Designing a nanobody against an XRE family transcriptional regulator

The target is a bacterial transcriptional regulator of the XRE family, or possibly one domain of it.

Target sequence: MPGPRTGGKEGFRGLRPVSGKEAEKIKVEPNNVRKIREGLLMSKAELARRAKLSVLTIDRVEKGMACRMDTKRKIILSLGLALSDRDKVFRD

Starting nanobody sequence: QVQLVETGGGLVQPGGSLKLSCAASGSISGILAMGWYRQAPGKQRELVATMNPLGIVLSEDSVKGRFTISRDNAKNTVYLQMNSLKPEDTAVYYCNAVVRIGGPREYWGQGTQVTVSS

Backbone model:
């Protein structure tokens, strides 16, 4: 049985689970980036070039992973939309 | 670095038509889209229609079938033909261009008033 192997008396009781960093599930926030990009017949690579972001960043954003507001602004504009269209692209 | 000049606004009766024009000048080689937004009193500025260099249009559902965006590439000018106008179309209409200058940037015209009143 893989339990705490050390004596466990001191400290174990509270005993901390595995790292808290990995215990939190990644939050996913749906958005319309992929839908709009595909409707414009634009590849992820082209969107990344326009936004000066990596293709990996575009992919992560399309999957709903969190990103900074500056990243959101670059994506909105690179889709050819105004910053006032934010709520059409990101539902936050 | 980019200048946008709108013309064509005015007063029109319900059911009438107007055509707006927006000419772009300056650092315009990297245009990603040009189009039209509007802002009614007390409301946020909203998309009406925008067009990318391939001619693909994004527009609000409320104007589809009534408003047509077009572009004259030789003049770097985008047009909005507005037909079957309704009082709820009353707003200031703004030209917008999104341009890649290094990174992407947006530019706005000064706006032109469209008033639809019975």
């Amino acid at each position: 049985m893989p339990g705490p192997r050390t004596g466990g008396k001191e400290g174990f009781r509270g005993l901390r689970p595995v790292s808290g960093k990995e215990a939190e599930k990644i939050k996913v926030e749906p958005n319309n980036v992929r839908k709009i990009r595909e409707g414009l017949l634009m590849s992820k690579a082209e969107l990344a070039r326009r936004a000066k972001l990596s293709v990996l960043t575009i992919d992560r954003v399309e999957k709903g992973m969190a990103c900074r507001m500056d990243t959101k602004r670059k994506i909105i504009l690179s889709l050819g939309l105004a910053l006032s269209d934010r709520d059409k692209v990101f539902r936050d | 670095q980019v200048q946008l000049v709108e013309t064509g606004g005015g007063l029109v009766q319900p059911g009438g038509s107007l055509k707006l024009s927006c000419a772009a000048s300056g650092s315009i080689s990297g245009i990603l889209a040009m189009g039209w937004y509007r802002q009614a009193p007390g409301k946020q500025r909203e998309l009406v229609a925008t067009m990318n260099p391939l001619g693909i249009v994004l527009s609000e559902d409320s104007v589809k079938g009534r408003f047509t965006i077009s572009r004259d590439n030789a003049k770097n000018t985008v047009y909005l033909q507005m037909n079957s106008l309704k009082p709820e179309d009353t707003a200031v209409y703004y030209c917008n261009a999104v341009v890649r200058i290094g990174g992407p940037r947006e530019y706005w015209g000064q706006g032109t008033q469209v008033t639809v009143s019975s």

The site combines helical residues, including L40, R50, L77 and K88, with loop residues, notably L41 and the stretch from G80 to D85. At the outset, the nanobody's CDR1 meets target R50 and G80, CDR2 covers L40, L41 and L81, and CDR3 reaches R50, L77, G80 and L83. The framework contributes too: Y37 hydrogen-bonds to target A82 and D85, W108 rests against A82, and E60 forms a salt bridge with K88.

All structures and outcomes here are computed, and none has been tested experimentally. Numbering is sequential along each chain and follows no antibody scheme. Each design is built on and compared with the best so far, called the reference, which is initially the starting nanobody.

1. P104->R replaces a CDR3 proline that lies against target K74 and L77. Relative to the reference, it is predicted to be highly detrimental to binding. No reliable binding mode emerges. A long, positive side chain may sit poorly beside K74, and the loop also loses proline's rigidity.

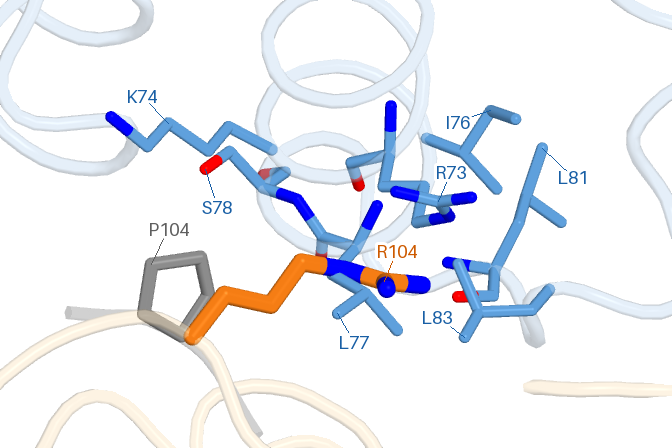
P104->R overlaid on the reference pose near target K74 and L77, with the old side chain gray, the new one orange and target residues blue. These views use one predicted model apiece and draw its polar contacts as dashes; the discussion ignores those that don't recur across predictions.

2. I28->T and G30->N in CDR1 come with L54->F in CDR2, all at positions lacking a persistent target contact. Predicted binding holds steady, and the reference stays. T28 and N30 remain clear of the target, while F54 only grazes its R50, so these positions probably lie too far out to matter much.

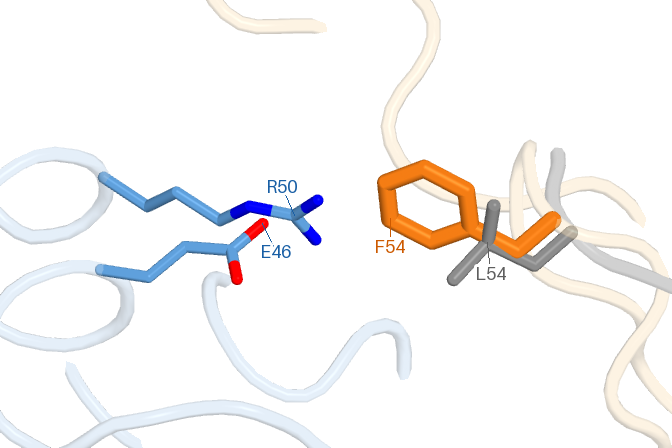
L54->F with target E46 and R50.

3. P104->Y puts an aromatic ring where proline meets target K74 and L77. The computed effect on binding is strongly unfavorable, and the complex has no dependable pose. Tyrosine is uncharged, so charge cannot be the whole problem at this position. Bulk or the loss of proline's backbone constraint could account for both this result and arginine's.

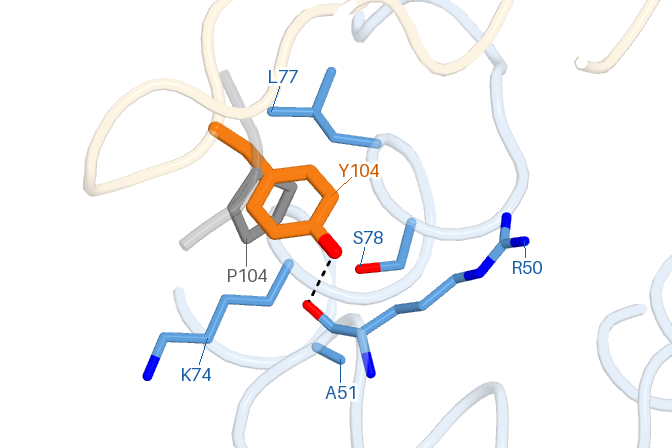
P104->Y with target R50, K74, L77 and S78.

4. E106->T shortens a CDR3 glutamate that contacts target L77 and L83 and hydrogen-bonds to the L83 backbone. This nanobody is expected to attach far less firmly, and its placement becomes uncertain. Threonine probably cannot reach that backbone while also covering the leucines, as glutamate's longer stem allows.

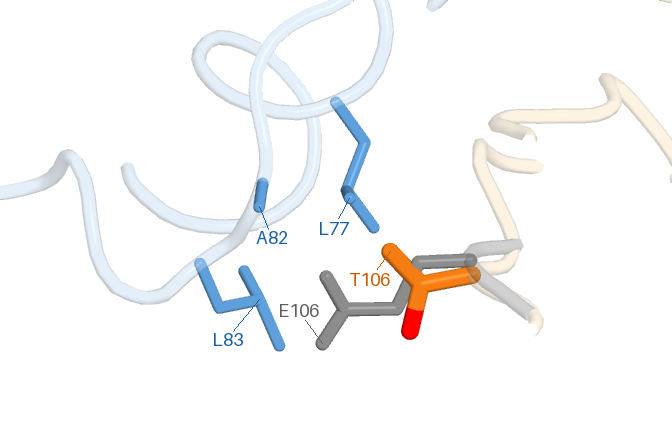
E106->T overlaid on the reference pose beside target L77, A82 and L83.

5. L32->N changes the CDR1 leucine that leans against target R50. Modelled binding comes out much weaker than for the reference, with no settled pose. Arginine has a hydrocarbon stem beneath its charged tip, and asparagine's amide may be a poor partner for that surface.

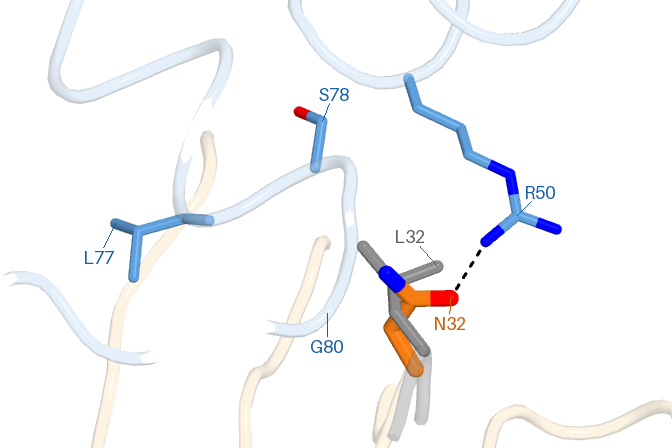
L32->N with target R50, L77, S78 and G80.

6. I28->T, L32->N and E106->Q alter a noncontacting residue, the leucine against target R50 and the glutamate bonded to target L83. Together they are predicted to harm binding severely, leaving the docking uncertain. L32->N does comparable damage alone, so we learn little about its companions.

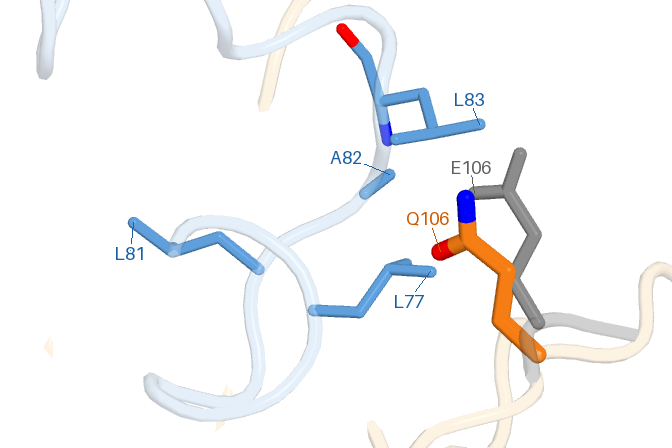
E106->Q overlaid on the reference pose beside target L77, L81, A82 and L83.

7. N96->S, V98->I and R100->N all fall in CDR3. N96 brushes target A82, V98 contacts L77 and G80, and R100 lies along R50 while hydrogen-bonding to the R49 backbone. Predicted binding improves, and this design becomes the reference, carrying all three substitutions forward. I98 extends its reach to target L81, S96 makes no lasting contact, and N100 only skims R50. Fuller hydrophobic packing or the removal of a positive charge beside R50 could help, but no single substitution can be credited.

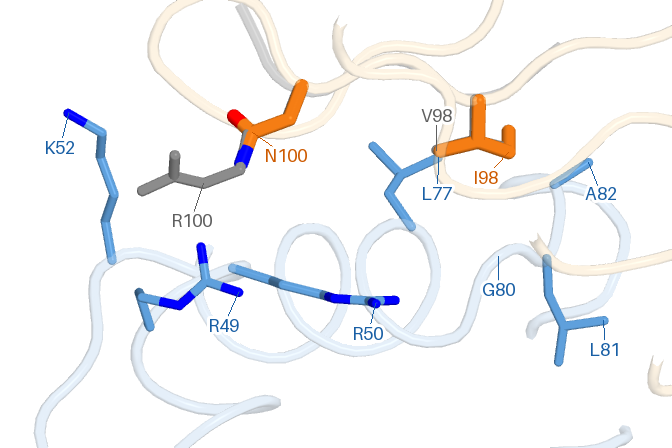
V98->I and R100->N with target R49, R50, L77, G80 and L81.

8. I98->L rearranges the side chain that covers target L77, G80 and L81. The modelled effect on binding is sharply unfavorable. Yet L98 touches the same residues, and the nanobody adds a hydrogen bond from N100 to the target R50 backbone and a contact from P104 to K74. The contacts do not explain the loss. Shape may, since valine and isoleucine branch at the beta carbon and leucine branches farther out.

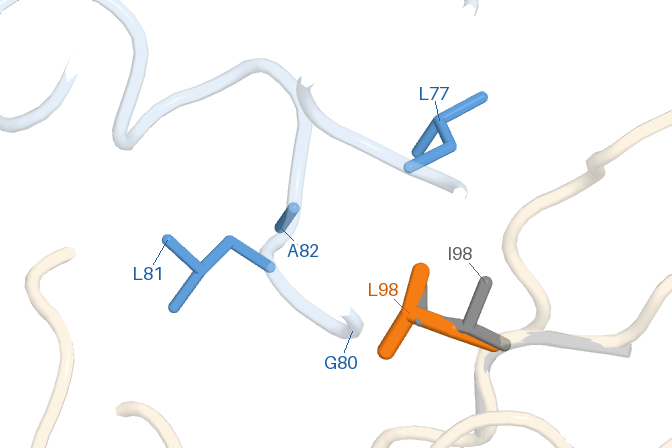
I98->L with target L77, G80, L81 and A82.

9. L32->W, G102->Q and P104->N replace the leucine against target R50, a glycine grazing K52 and the proline on L77. This nanobody is expected to hold the target less firmly. W32 contacts target M42 and R50 and bonds to the S78 backbone. N104 keeps L77 and bonds to S78 and the R50 backbone, while Q102 still only grazes K52. Nanobody T50 gains a bond to the target G80 backbone, but I98 loses L81. The added bonds may cost some hydrophobic fit, though the substitutions cannot be separated here.

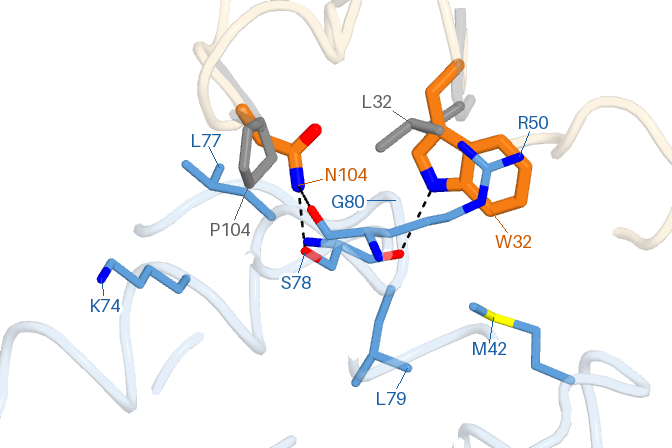
L32->W and P104->N with target M42, R50, L77 and S78.

10. N52->L changes a CDR2 asparagine in slight contact with target L40. Computed binding comes out about equal to the reference, which is kept. L52 settles against target G39 and L40, a reasonable setting for leucine, but the nanobody adopts a different pose. Gains there may be offset by the repositioning.

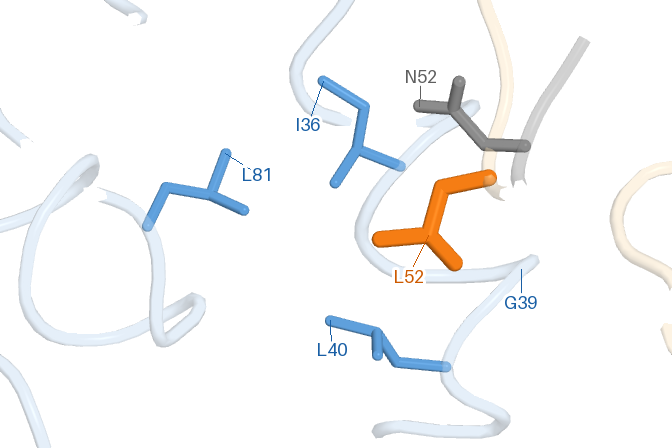
N52->L near target G39 and L40, with the reference nanobody overlaid on the new pose.

11. L32->T puts a smaller residue in place of the leucine against target R50. It is predicted to be neutral for binding and is not carried forward. T32 keeps the R50 contact. Elsewhere, N100 bonds to the target R50 backbone and P104 reaches K74, while I98 loses L81. Threonine's methyl group may preserve enough nonpolar surface, which asparagine does not offer.

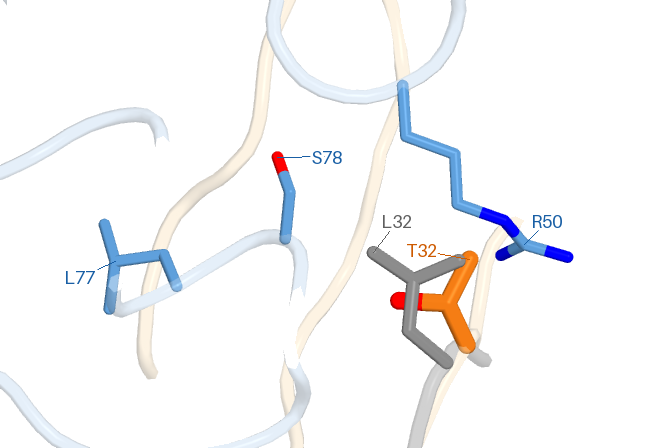
L32->T with target R50, L77 and S78.

12. I98->W, G102->D and G103->E replace the isoleucine over target L77, G80 and L81 and two glycines at the edge of K52. Predicted binding worsens drastically, with no trustworthy pose. The acids could in principle pair with the lysine, but tryptophan may crowd the hydrophobic patch, and the loop may need its flexible glycines.

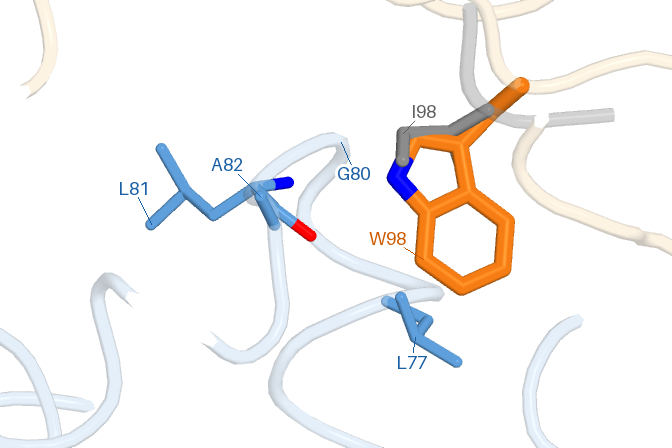
I98->W overlaid on the reference pose beside target L77, G80 and L81.

13. N52->T, I98->V and E106->Q alter the light touch on target L40, the cover over L77, G80 and L81, and the contacts with L77 and L83. The computed effect on binding is very unfavorable. The nanobody docks differently, with V98 against target G39 and L41, Q106 against L41, and T52 making no consistent contact. Glutamine's amide may not replace glutamate's carboxylate at the L83 backbone, although this design does not isolate it.

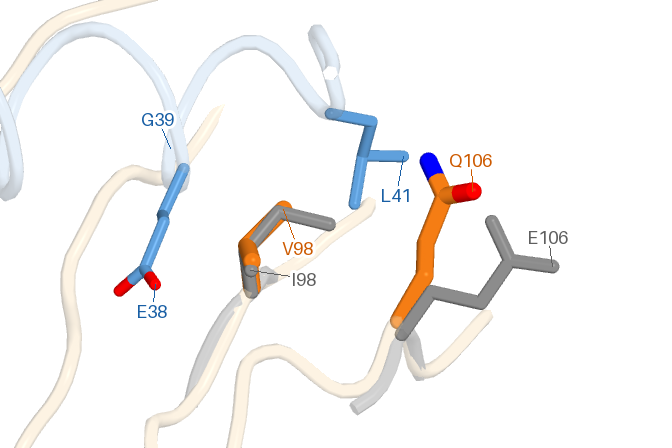
I98->V and E106->Q near target E38, G39 and L41, with the reference nanobody overlaid on the new pose.

14. N100->M lengthens the CDR3 residue that skims target R50. The nanobody is expected to attach more firmly, and this design becomes the reference. M100 makes a fuller contact with R50. Flexible, nonpolar methionine can probably lie along the arginine's stem without bringing a like charge near it.

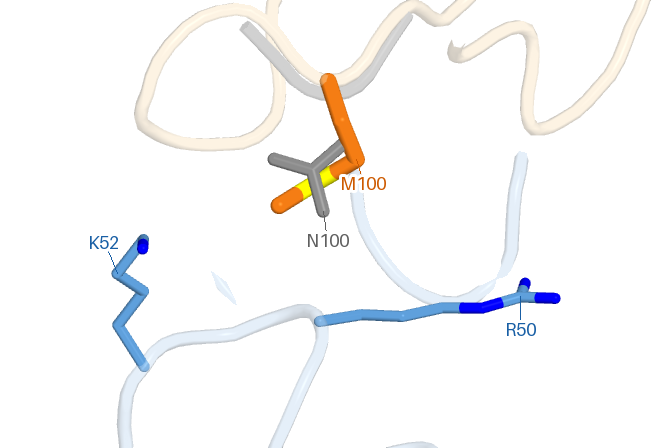
N100->M with target R50 and K52.

15. N52->D, I98->E and P104->Q change the residues touching target L40, the L77, G80 and L81 patch, and L77, respectively. Modelled binding comes out far weaker, and no convincing complex forms. Burying a carboxylate at position 98 is a plausible cause, but the lost proline or the added aspartate could contribute.

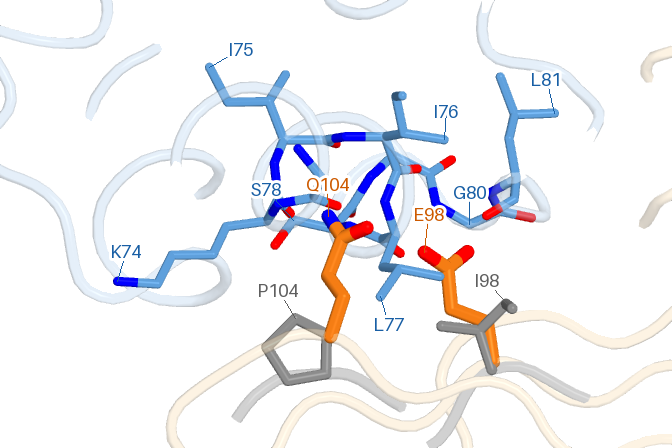
I98->E and P104->Q overlaid on the reference pose beside target K74, L77, G80 and L81.

16. I98->V trims a methyl group from the side chain over target L77, G80 and L81. It is predicted to be neutral for binding, so the reference keeps isoleucine. V98 retains L77 and G80 but gives up L81. Set beside the leucine result, this suggests that beta branching matters more than reaching L81. It also makes isoleucine an unlikely sole source of the gain in design 7.

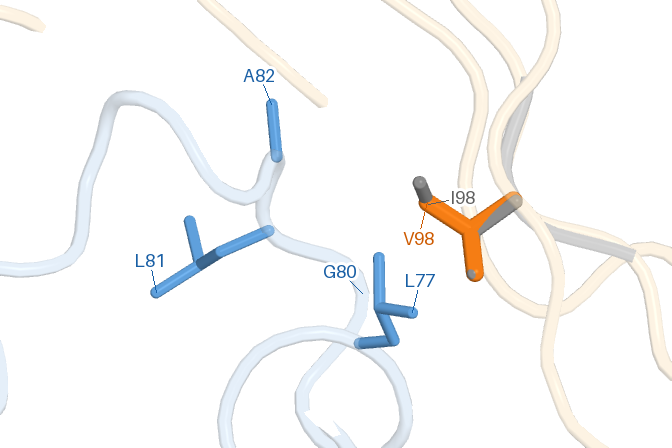
I98->V with target L77, G80, L81 and A82.

17. M100->R restores the starting residue where methionine lies against target R50. Predicted binding worsens. R100 contacts R50 and hydrogen-bonds to the target backbone at R49 and R50, and P104 picks up K74, but nanobody G102 loses its backbone bond to target K52. That loss, or repulsion among the basic side chains, may outweigh the new bonds.

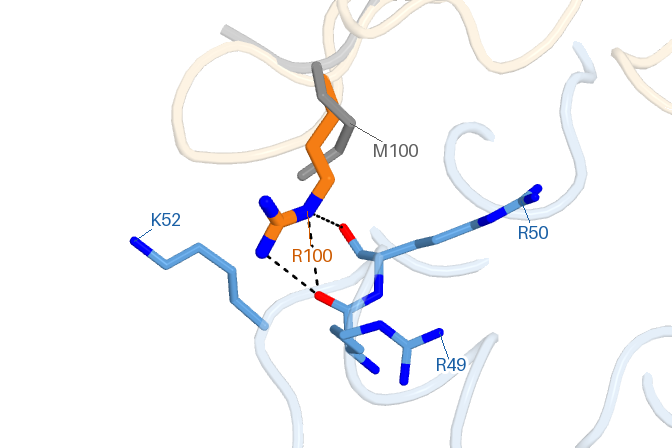
M100->R with target R49, R50 and K52.

18. L32->W enlarges the CDR1 residue against target R50. The computed effect on binding is unfavorable. W32 again contacts target M42 and R50 and bonds to the S78 backbone. Nanobody T50 bonds to the target G80 backbone, M100 reaches S78 and P104 reaches K74, but I98 loses L81 and G102 loses its bond to K52. The large ring probably disturbs the seating of CDR3, and it could account for the decline in design 9 too.

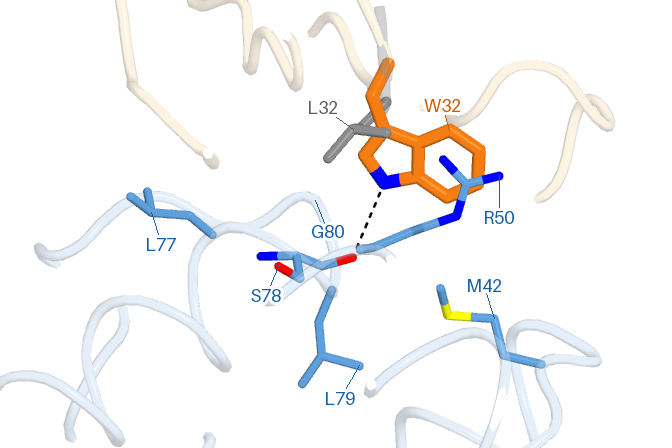
L32->W with target M42, R50, S78 and G80.

19. L32->K, L58->V and P104->A replace the leucine on target R50, a CDR2 leucine spanning L40 and L81, and the proline on L77. The nanobody is expected to attach much less firmly, and its position is unresolved. Lysine may repel R50, valine may fall short of the target leucines, and alanine loosens the loop, but their shares are unknown.

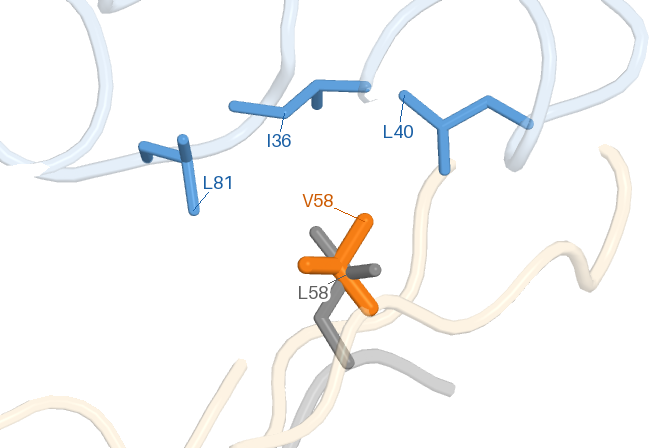
L58->V with target I36, L40 and L81.

The best overall is design 14, which differs from the start by N96->S, V98->I and R100->M. Its modelled interface is confident, and its predicted binding is far better than the starting nanobody's.

Final nanobody sequence: QVQLVETGGGLVQPGGSLKLSCAASGSISGILAMGWYRQAPGKQRELVATMNPLGIVLSEDSVKGRFTISRDNAKNTVYLQMNSLKPEDTAVYYCSAIVMIGGPREYWGQGTQVTVSS

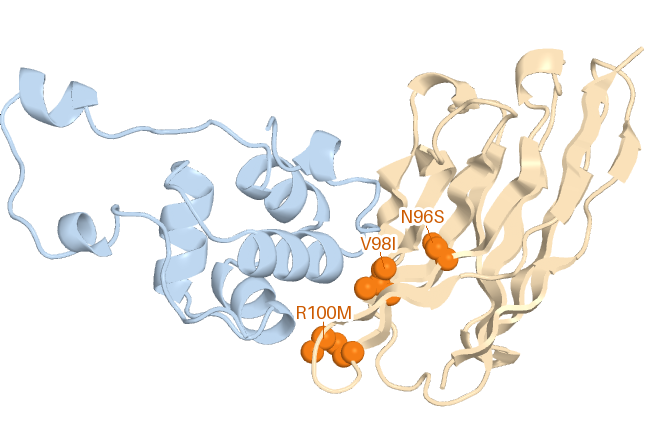
The whole final complex, with the target pale blue, the nanobody pale orange and side chains that differ from the start as orange spheres.

For this target, the predictions favor a close, largely nonpolar fit. The patch at target L77, G80 and L81 suits isoleucine or valine at nanobody position 98, but not leucine. Target R50 suits methionine at 100, ahead of asparagine or arginine, and leucine or threonine at 32, ahead of asparagine or tryptophan. P104 against target L77 and E106 at the L83 backbone are best kept.

The final model also places nanobody I56 and L58 over the target's L40, L41 and L81 surface, Y37 and W108 at A82, Y37 at D85, and L47 and E60 at K88, though none is tested alone. The predictions argue against bulky residues at 32 and 104, a positive charge at 100, and choosing substitutions merely for extra hydrogen bonds, which repeatedly accompany weaker computed binding.